The target is YqeK, a symmetrical bis(5'-nucleosyl)-tetraphosphatase from Haploplasma modicum. Its site is a mostly helical surface where hydrophobic side chains lie among lysines and arginines. The binder is a 63-residue minibinder with three helices. Every structure and binding effect described here is computed, not measured.

Target sequence: MKKIYKDVLNKLAKYPERLLHVITVARISESLAIIHKVDSNKAFLAGLMHDYAKYNENLFYEKYISNEDLLKYSNEQHLYHAISAANYFKMNYKIQDDLYDAIKNHVYGKIAMNPILKILFISDSIYLNGKNNSRYLYKLATKDLDLAVVETIKSNERYLAKKNMQLAKKQIDTLNYYEELLNGKIKTNT

Starting binder: MTKKEKDKRIKRLKKVFRKMFFDPDVNDEDLAHLERIFTSTFELVVKAIENGNYDVFDEFLDI

The two are predicted to dock like this:
Amino acid sequence: MKKIYKDVLNKLAKYPERLLHVITVARISESLAIIHKVDSNKAFLAGLMHDYAKYNENLFYEKYISNEDLLKYSNEQHLYHAISAANYFKMNYKIQDDLYDAIKNHVYGKIAMNPILKILFISDSIYLNGKNNSRYLYKLATKDLDLAVVETIKSNERYLAKKNMQLAKKQIDTLNYYEELLNGKIKTNT
Amino acid sequence: MTKKEKDKRIKRLKKVFRKMFFDPDVNDEDLAHLERIFTSTFELVVKAIENGNYDVFDEFLDI
């Protein structure tokens, strides 16, 4: 735990804007985890670790992303920082599978997210939205993480639409999954 | 890091923080908590830049 924290601080020391980002996301993630009775220390670490490889890390990407995954994601290189950071921490700190999955998949989310990934995905969006959008999304997340996932993806959809762009297939599938889950919650009284 | 470089980095951080900052909502405890997270984290990062090290985070983050 302490070694990971020091590693991240040293890595991001010369990027204070990114440091502000990851610590803020870590603290939002910790707060949401406490509210929802999820492992808050792990949620904090997920926030701290998620952008470890954000800045111009071609050699890092080549070292920590398999050749299979480099080919698989060759048209989505914006995912490389997430994939490489997850593999880096798995290899060097033997992080547990839920934390690994959270870091690897935080950019798009995915269907049936584990609670750490779900919280990180929402918390990153809370930070990135700023001002009133952050307040709305955080307030929603304190009440229901699945509603917050849906709103996170819909907010991104509205942003992309302004640029004449569409959600990726994975984002559409995730949105549909959580909308169906919420409909089932009402029916099952969960 | 020189004082001039520290001041430049702090100026950039203030610009980022202004985009995130909103008035504290003292009537909503969850939103007040979120505001405290934004403000206290910004202040810690500024202090770390001024000090030239990140020791300030050790006590705050309980490590």

Each design is compared with the baseline, the best binder so far. Residues belong to the binder unless marked as the target's.

## Design 1

True or false: would L61M/I63T favor binding? False; predicted binding is about the same. In the tail, M61 keeps leucine's packing against target Y5 and F44 and adds target M1, while T63 lets go of target Y5. Methionine plausibly stays hydrophobic enough for this patch.

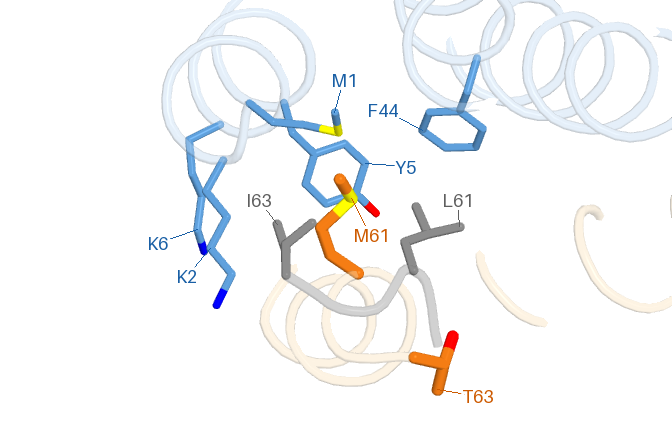
L61M/I63T near target Y5 and F44, with old side chains gray, new ones orange and target residues blue. Throughout, dashed lines are the polar contacts of just the one model drawn; the discussion ignores those that don't recur across predictions.

## Design 2

How does R12D/S40D compare with the baseline? It probably matches it. Position 12, in helix 1, only grazes target E17 with either charge. In helix 2, both position 40 and T41 lose their hydrogen bonds to target R27, apparently at little net cost.

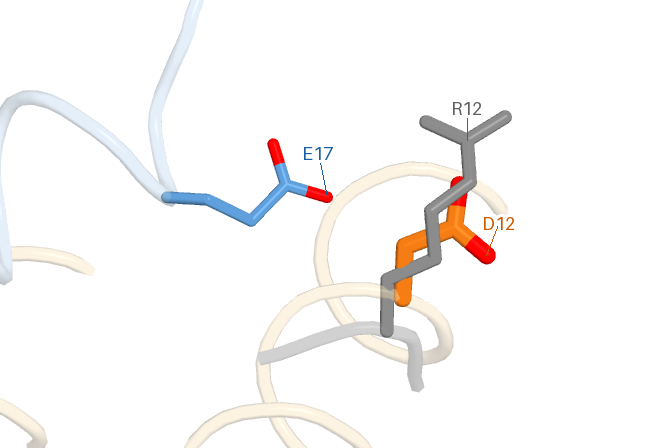
R12D beside target E17.

## Design 3

Should L31Q/V45E be avoided? Yes, predicted binding drops sharply, and no reliable pose emerges. In helix 2, L31 packs against target R135 and V45 against target L20. Both replacements are polar, and a charge beside leucine could be especially costly.

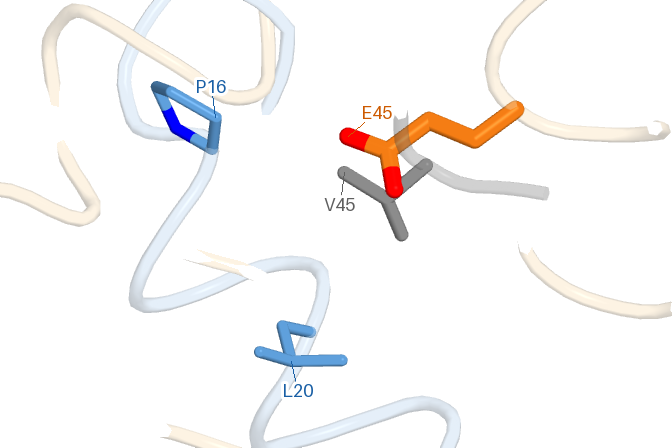
V45E, overlaid on the earlier pose, near target P16 and L20.

## Design 4

What verdict does M20R/F22I earn? Favorable; predicted binding goes up. In helix 1, R20 gives up methionine's contact with target L20 but still lies against target Y127 and now hydrogen-bonds to its backbone. Arginine may suit this spot by combining a long nonpolar stem with a polar tip. In the following loop, I22 keeps phenylalanine's contacts with target K131 and R135. The pair enters the baseline.

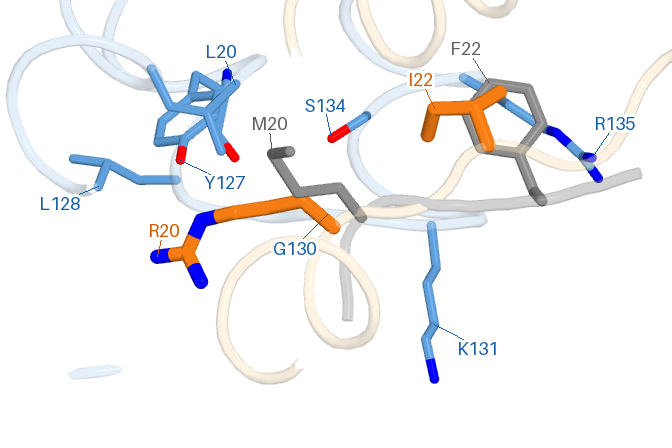
M20R/F22I among target L20, Y127, K131 and R135.

## Design 5

What does R9K/I22L/F57V/F60H do to the interaction? It is predicted to loosen it. K9 preserves the hydrogen bond to the backbone of target K14, but L22 leaves target R135 and only brushes target K131. In helix 3, V57 trades target I23 for target L9, and H60 replaces packing against target I23 and R27 with a hydrogen bond to the latter. Thinner packing may be responsible.

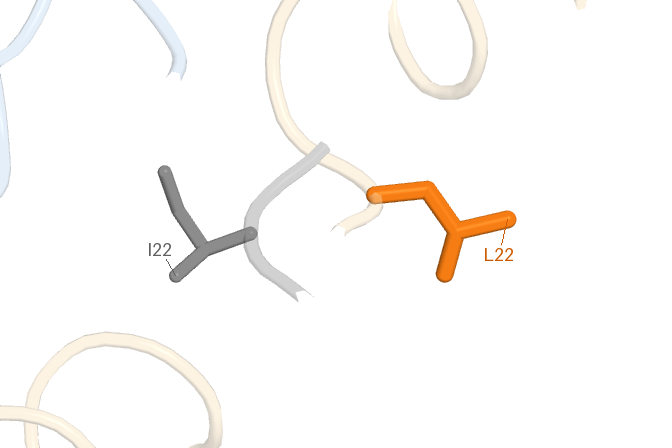
I22L, with the old binder overlaid on the new pose and no target residue near enough to draw.

## Design 6

True or false: would D30E/D62N favor binding? False; it is predicted to disfavor it. In helix 2, E30 keeps the salt bridge to target K139 and adds a hydrogen bond to target T142, while N62 loses only a glancing contact with target K2. Elsewhere, R9 releases target K14 and I22 leaves target K131. The local contacts do not explain the decline.

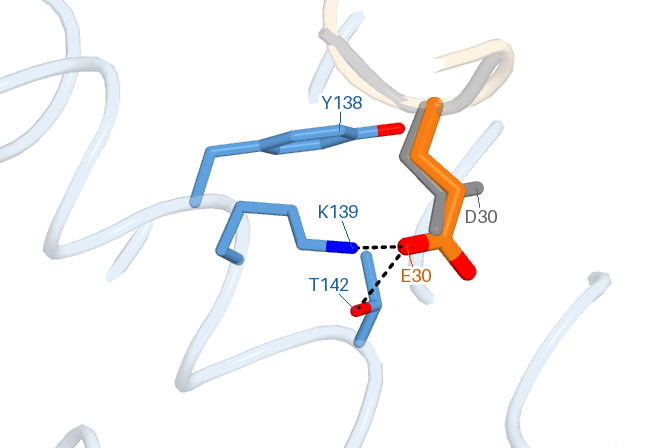
D30E beside target Y138, K139 and T142.

## Design 7

How does K19D/I22E/D23Y/T41L fare against the baseline? It probably underperforms by a wide margin. D19 stays peripheral, and E22 gains a salt bridge to target R135, but Y23 loses a backbone hydrogen bond to that arginine. In helix 2, L41 gives up the hydrogen bond to target R27 and the packing against target L20. The new salt bridge evidently cannot rescue the set.

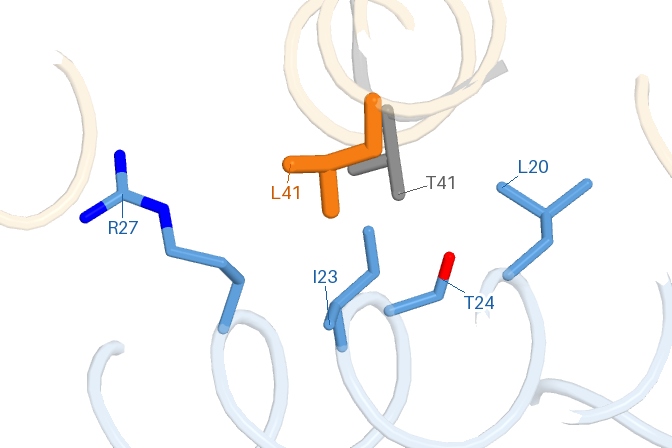
T41L among target L20, I23, T24 and R27.

## Design 8

Should F60Y/D62N be avoided? Not necessarily; it is predicted to be neutral. Y60 still rests against target R27, though no longer against target I23, and N62 makes no lasting contact. R9 again releases target K14, so that bond looks dispensable. Tolerance of D62N here casts suspicion on D30E in design 6, without proving it responsible.

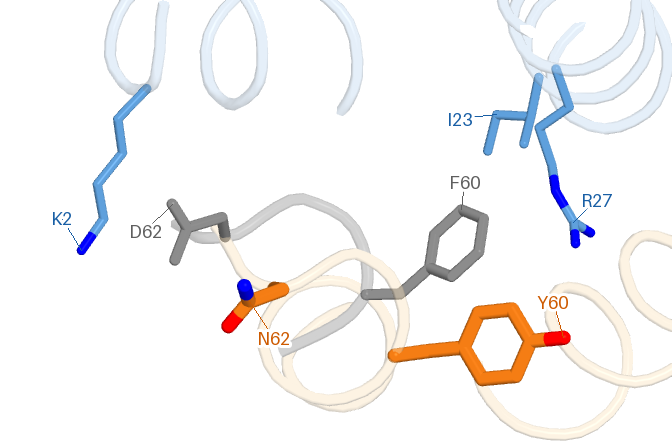
F60Y/D62N near target K2, I23 and R27.

## Design 9

What is the verdict on D28W/I63E? Unfavorable; predicted binding falls steeply. In the loop before helix 2, W28 spreads over target R135, Y136 and K139 but cannot keep aspartate's salt bridge to that lysine, and I22 loses its packing. E63 leaves target Y5. Because design 1 tolerates that last loss, the tryptophan is the likelier cause.

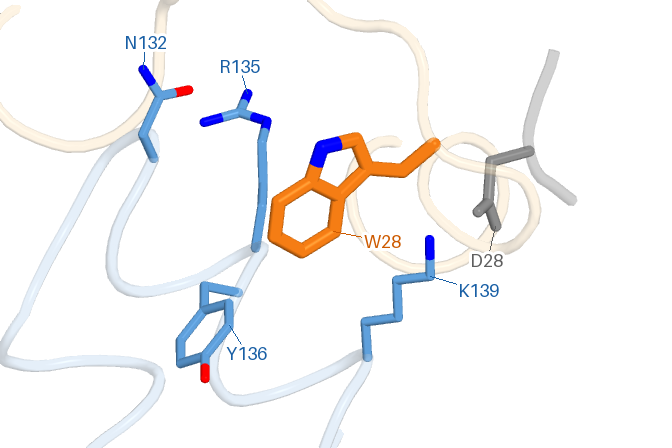
D28W beside target R135, Y136 and K139.

## Design 10

What does K19L/F21L/D30G/S40R do to the interaction? It is predicted to loosen it greatly. Positions 19 and 21 have little contact before or after. G30 gives up the salt bridge to target K139 and packing against target T142. R40 loses the hydrogen bond to target R27 and brings like charges together. Both changes plausibly suit this basic surface poorly.

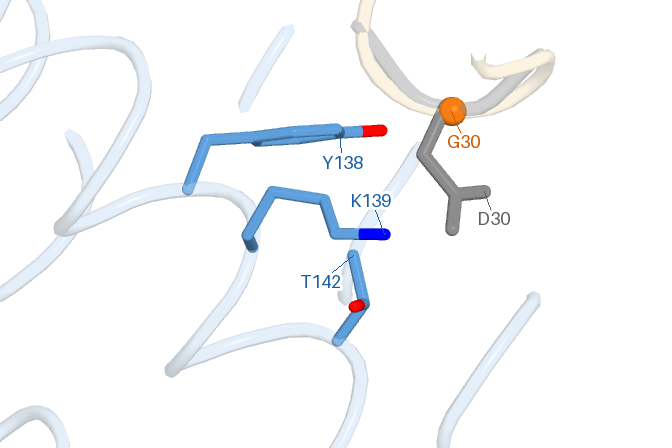
D30G near target Y138, K139 and T142.

## Design 11

True or false: would V16A/K19E/I22V/L31M favor binding? False; predicted binding is far weaker. In helix 1, A16 loses target E17 and E19 remains marginal. The smaller V22 loses isoleucine's packing against target K131 and R135. M31 reaches beyond target R135 to target Y138 and K139, but D30 loses its salt bridge to that lysine, so the extra reach may disturb its neighbors.

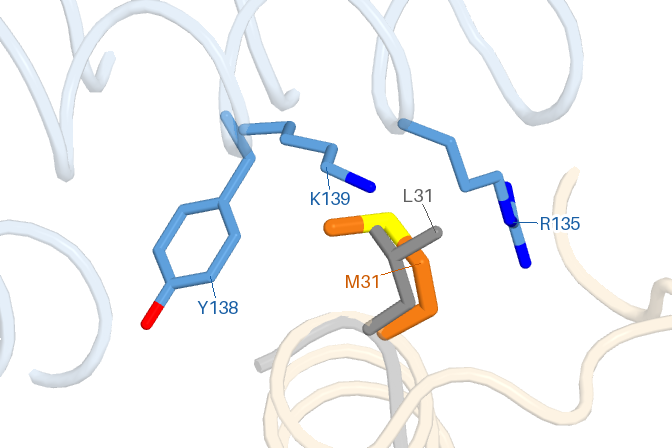
L31M against target R135, Y138 and K139.

## Design 12

How does R12K/R20F/F21Q/D30Q measure up? It probably underperforms the baseline. K12 loses the salt bridge that R12 makes to target E17 in this baseline, and Q21 loses a faint contact. F20 packs against target Y127, but its ring cannot replace arginine's hydrogen bond. Q30 hydrogen-bonds to target K139 and T142 without pairing charges. Packing and neutral bonds may be insufficient substitutes.

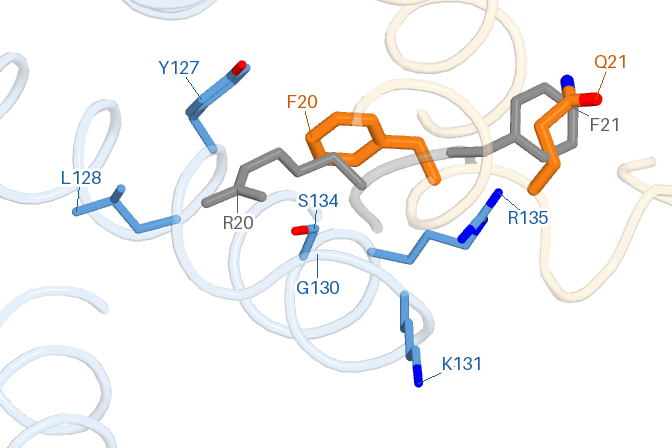
R20F/F21Q near target Y127, G130 and K131.

## Design 13

Should R9E/R20Y/D23R/I37N be avoided? Yes, predicted binding falls drastically, leaving no trustworthy pose. In the baseline, R9, R20 and D23 hydrogen-bond with target K14, Y127 and R135, respectively, while I37 in helix 2 packs against target R27 and I28. Two charge reversals and a polar replacement for isoleucine offer several possible causes.

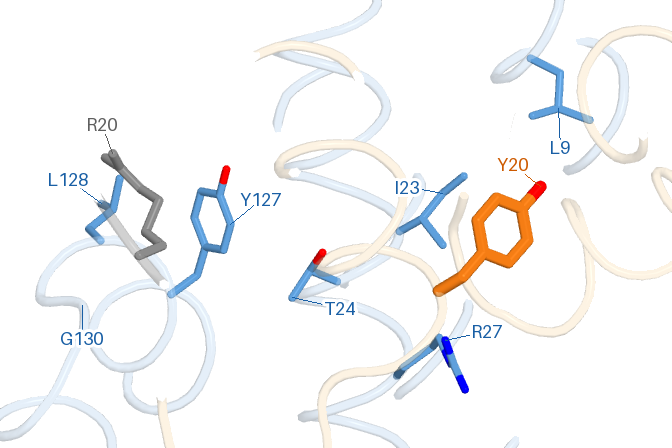
R20Y, overlaid on the earlier pose, with target I23, R27 and Y127.

## Design 14

What verdict does I37G/L61Q receive? Unfavorable; predicted binding drops heavily, and the pose is uncertain. Glycine removes the side chain that lies against target R27 and I28, and tends to destabilize helices. Glutamine puts a polar group where L61 meets target Y5, L9 and F44. Either could undermine hydrophobic packing.

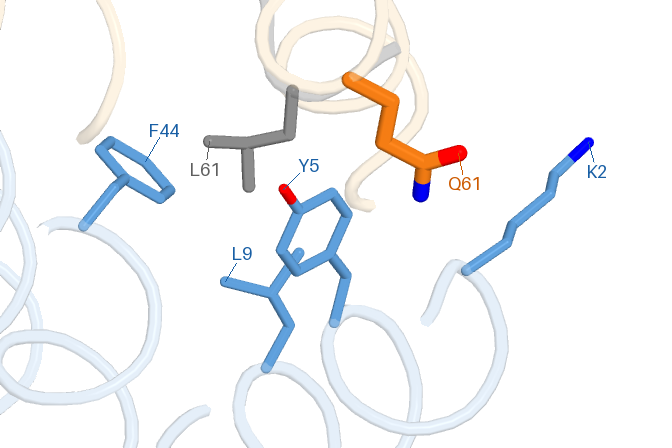
L61Q near target Y5, L9 and F44.

## Design 15

What does F21S/S40T/Y54V/F57M do to the interaction? It is predicted to tighten it. S21 stays peripheral, and T40 retains the hydrogen bond to target R27. In helix 3, V54 gives up tyrosine's contact with target L19 and hydrogen bond to target A13, but packs against target L9 and A13. M57 keeps target I23 and adds target L9. Slimmer side chains may seat this helix better, though no change is isolated. R20 also shifts its hydrogen bonding to the backbone of target L128 and K131. All four changes enter the baseline.

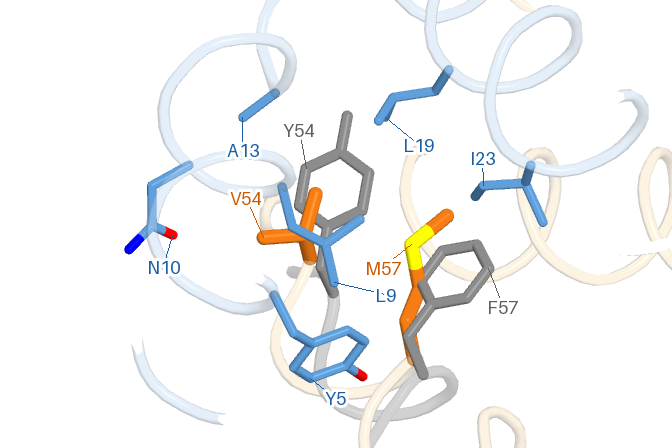
Y54V/F57M among target L9, A13, L19 and I23.

## Design 16

True or false: would D25E/T41I/V45E/L61N favor binding? False; predicted binding is much weaker, with no dependable pose. In the baseline, loop residue D25 only skims target R135. Isoleucine removes the T41 hydroxyl that bonds to target R27, and asparagine makes position 61 polar beside target L9. As in design 3, E45 introduces charge where valine packs, here against target P16, L19 and L20.

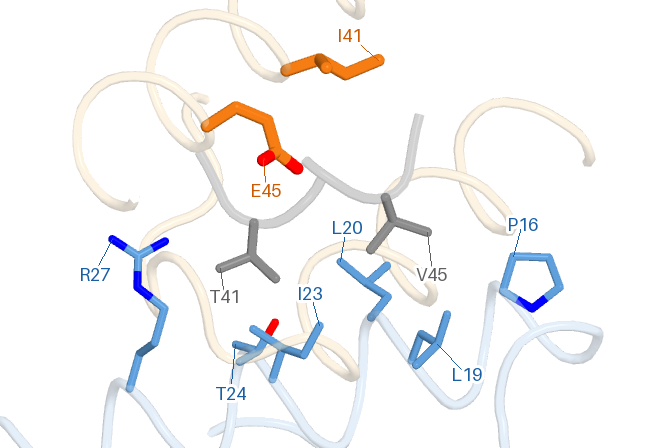
T41I/V45E, overlaid on the earlier pose, near target P16, L20 and R27.

## What the target wants

The best binder is design 15, which carries M20R/F21S/F22I/S40T/Y54V/F57M and is predicted to bind far better than the start.

Final binder: MTKKEKDKRIKRLKKVFRKRSIDPDVNDEDLAHLERIFTTTFELVVKAIENGNVDVMDEFLDI

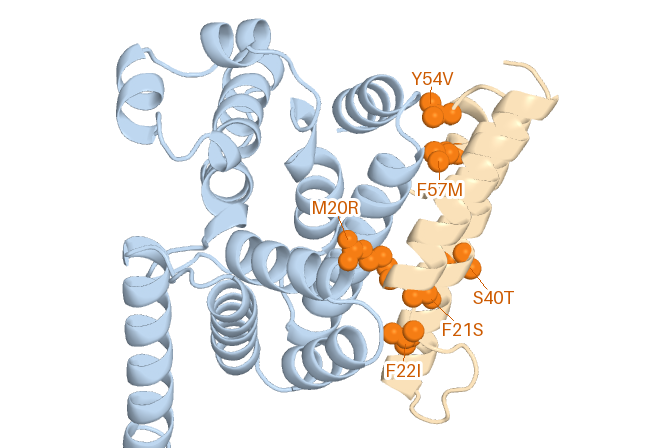
The final complex, with the target pale blue, the binder pale orange and changed side chains as orange spheres.

Because changes come in groups, preferences at single positions are inferences. The predictions favor a hydrophobic face: L13 and V45 at target P16 and L20, L34 and I37 at target I28, and V54, M57 and leucine or methionine at 61 around target Y5 and L9. They also favor I22 and L31 along target R135.

Around that face, the preferred polar residues are R20 at the backbone near target Y127, aspartates at 28 and 30 beside target K139, and small hydroxyl-bearing side chains at 40 and 41 beside target R27, although position 40 also tolerates aspartate.

The predictions argue against polar or charged replacements at 31, 37, 45 and 61, aromatic rings at 20 and 28, larger hydrophobic residues at 41, and replacing I22 or D30, even with close relatives. Positions 12, 62 and 63 appear more forgiving.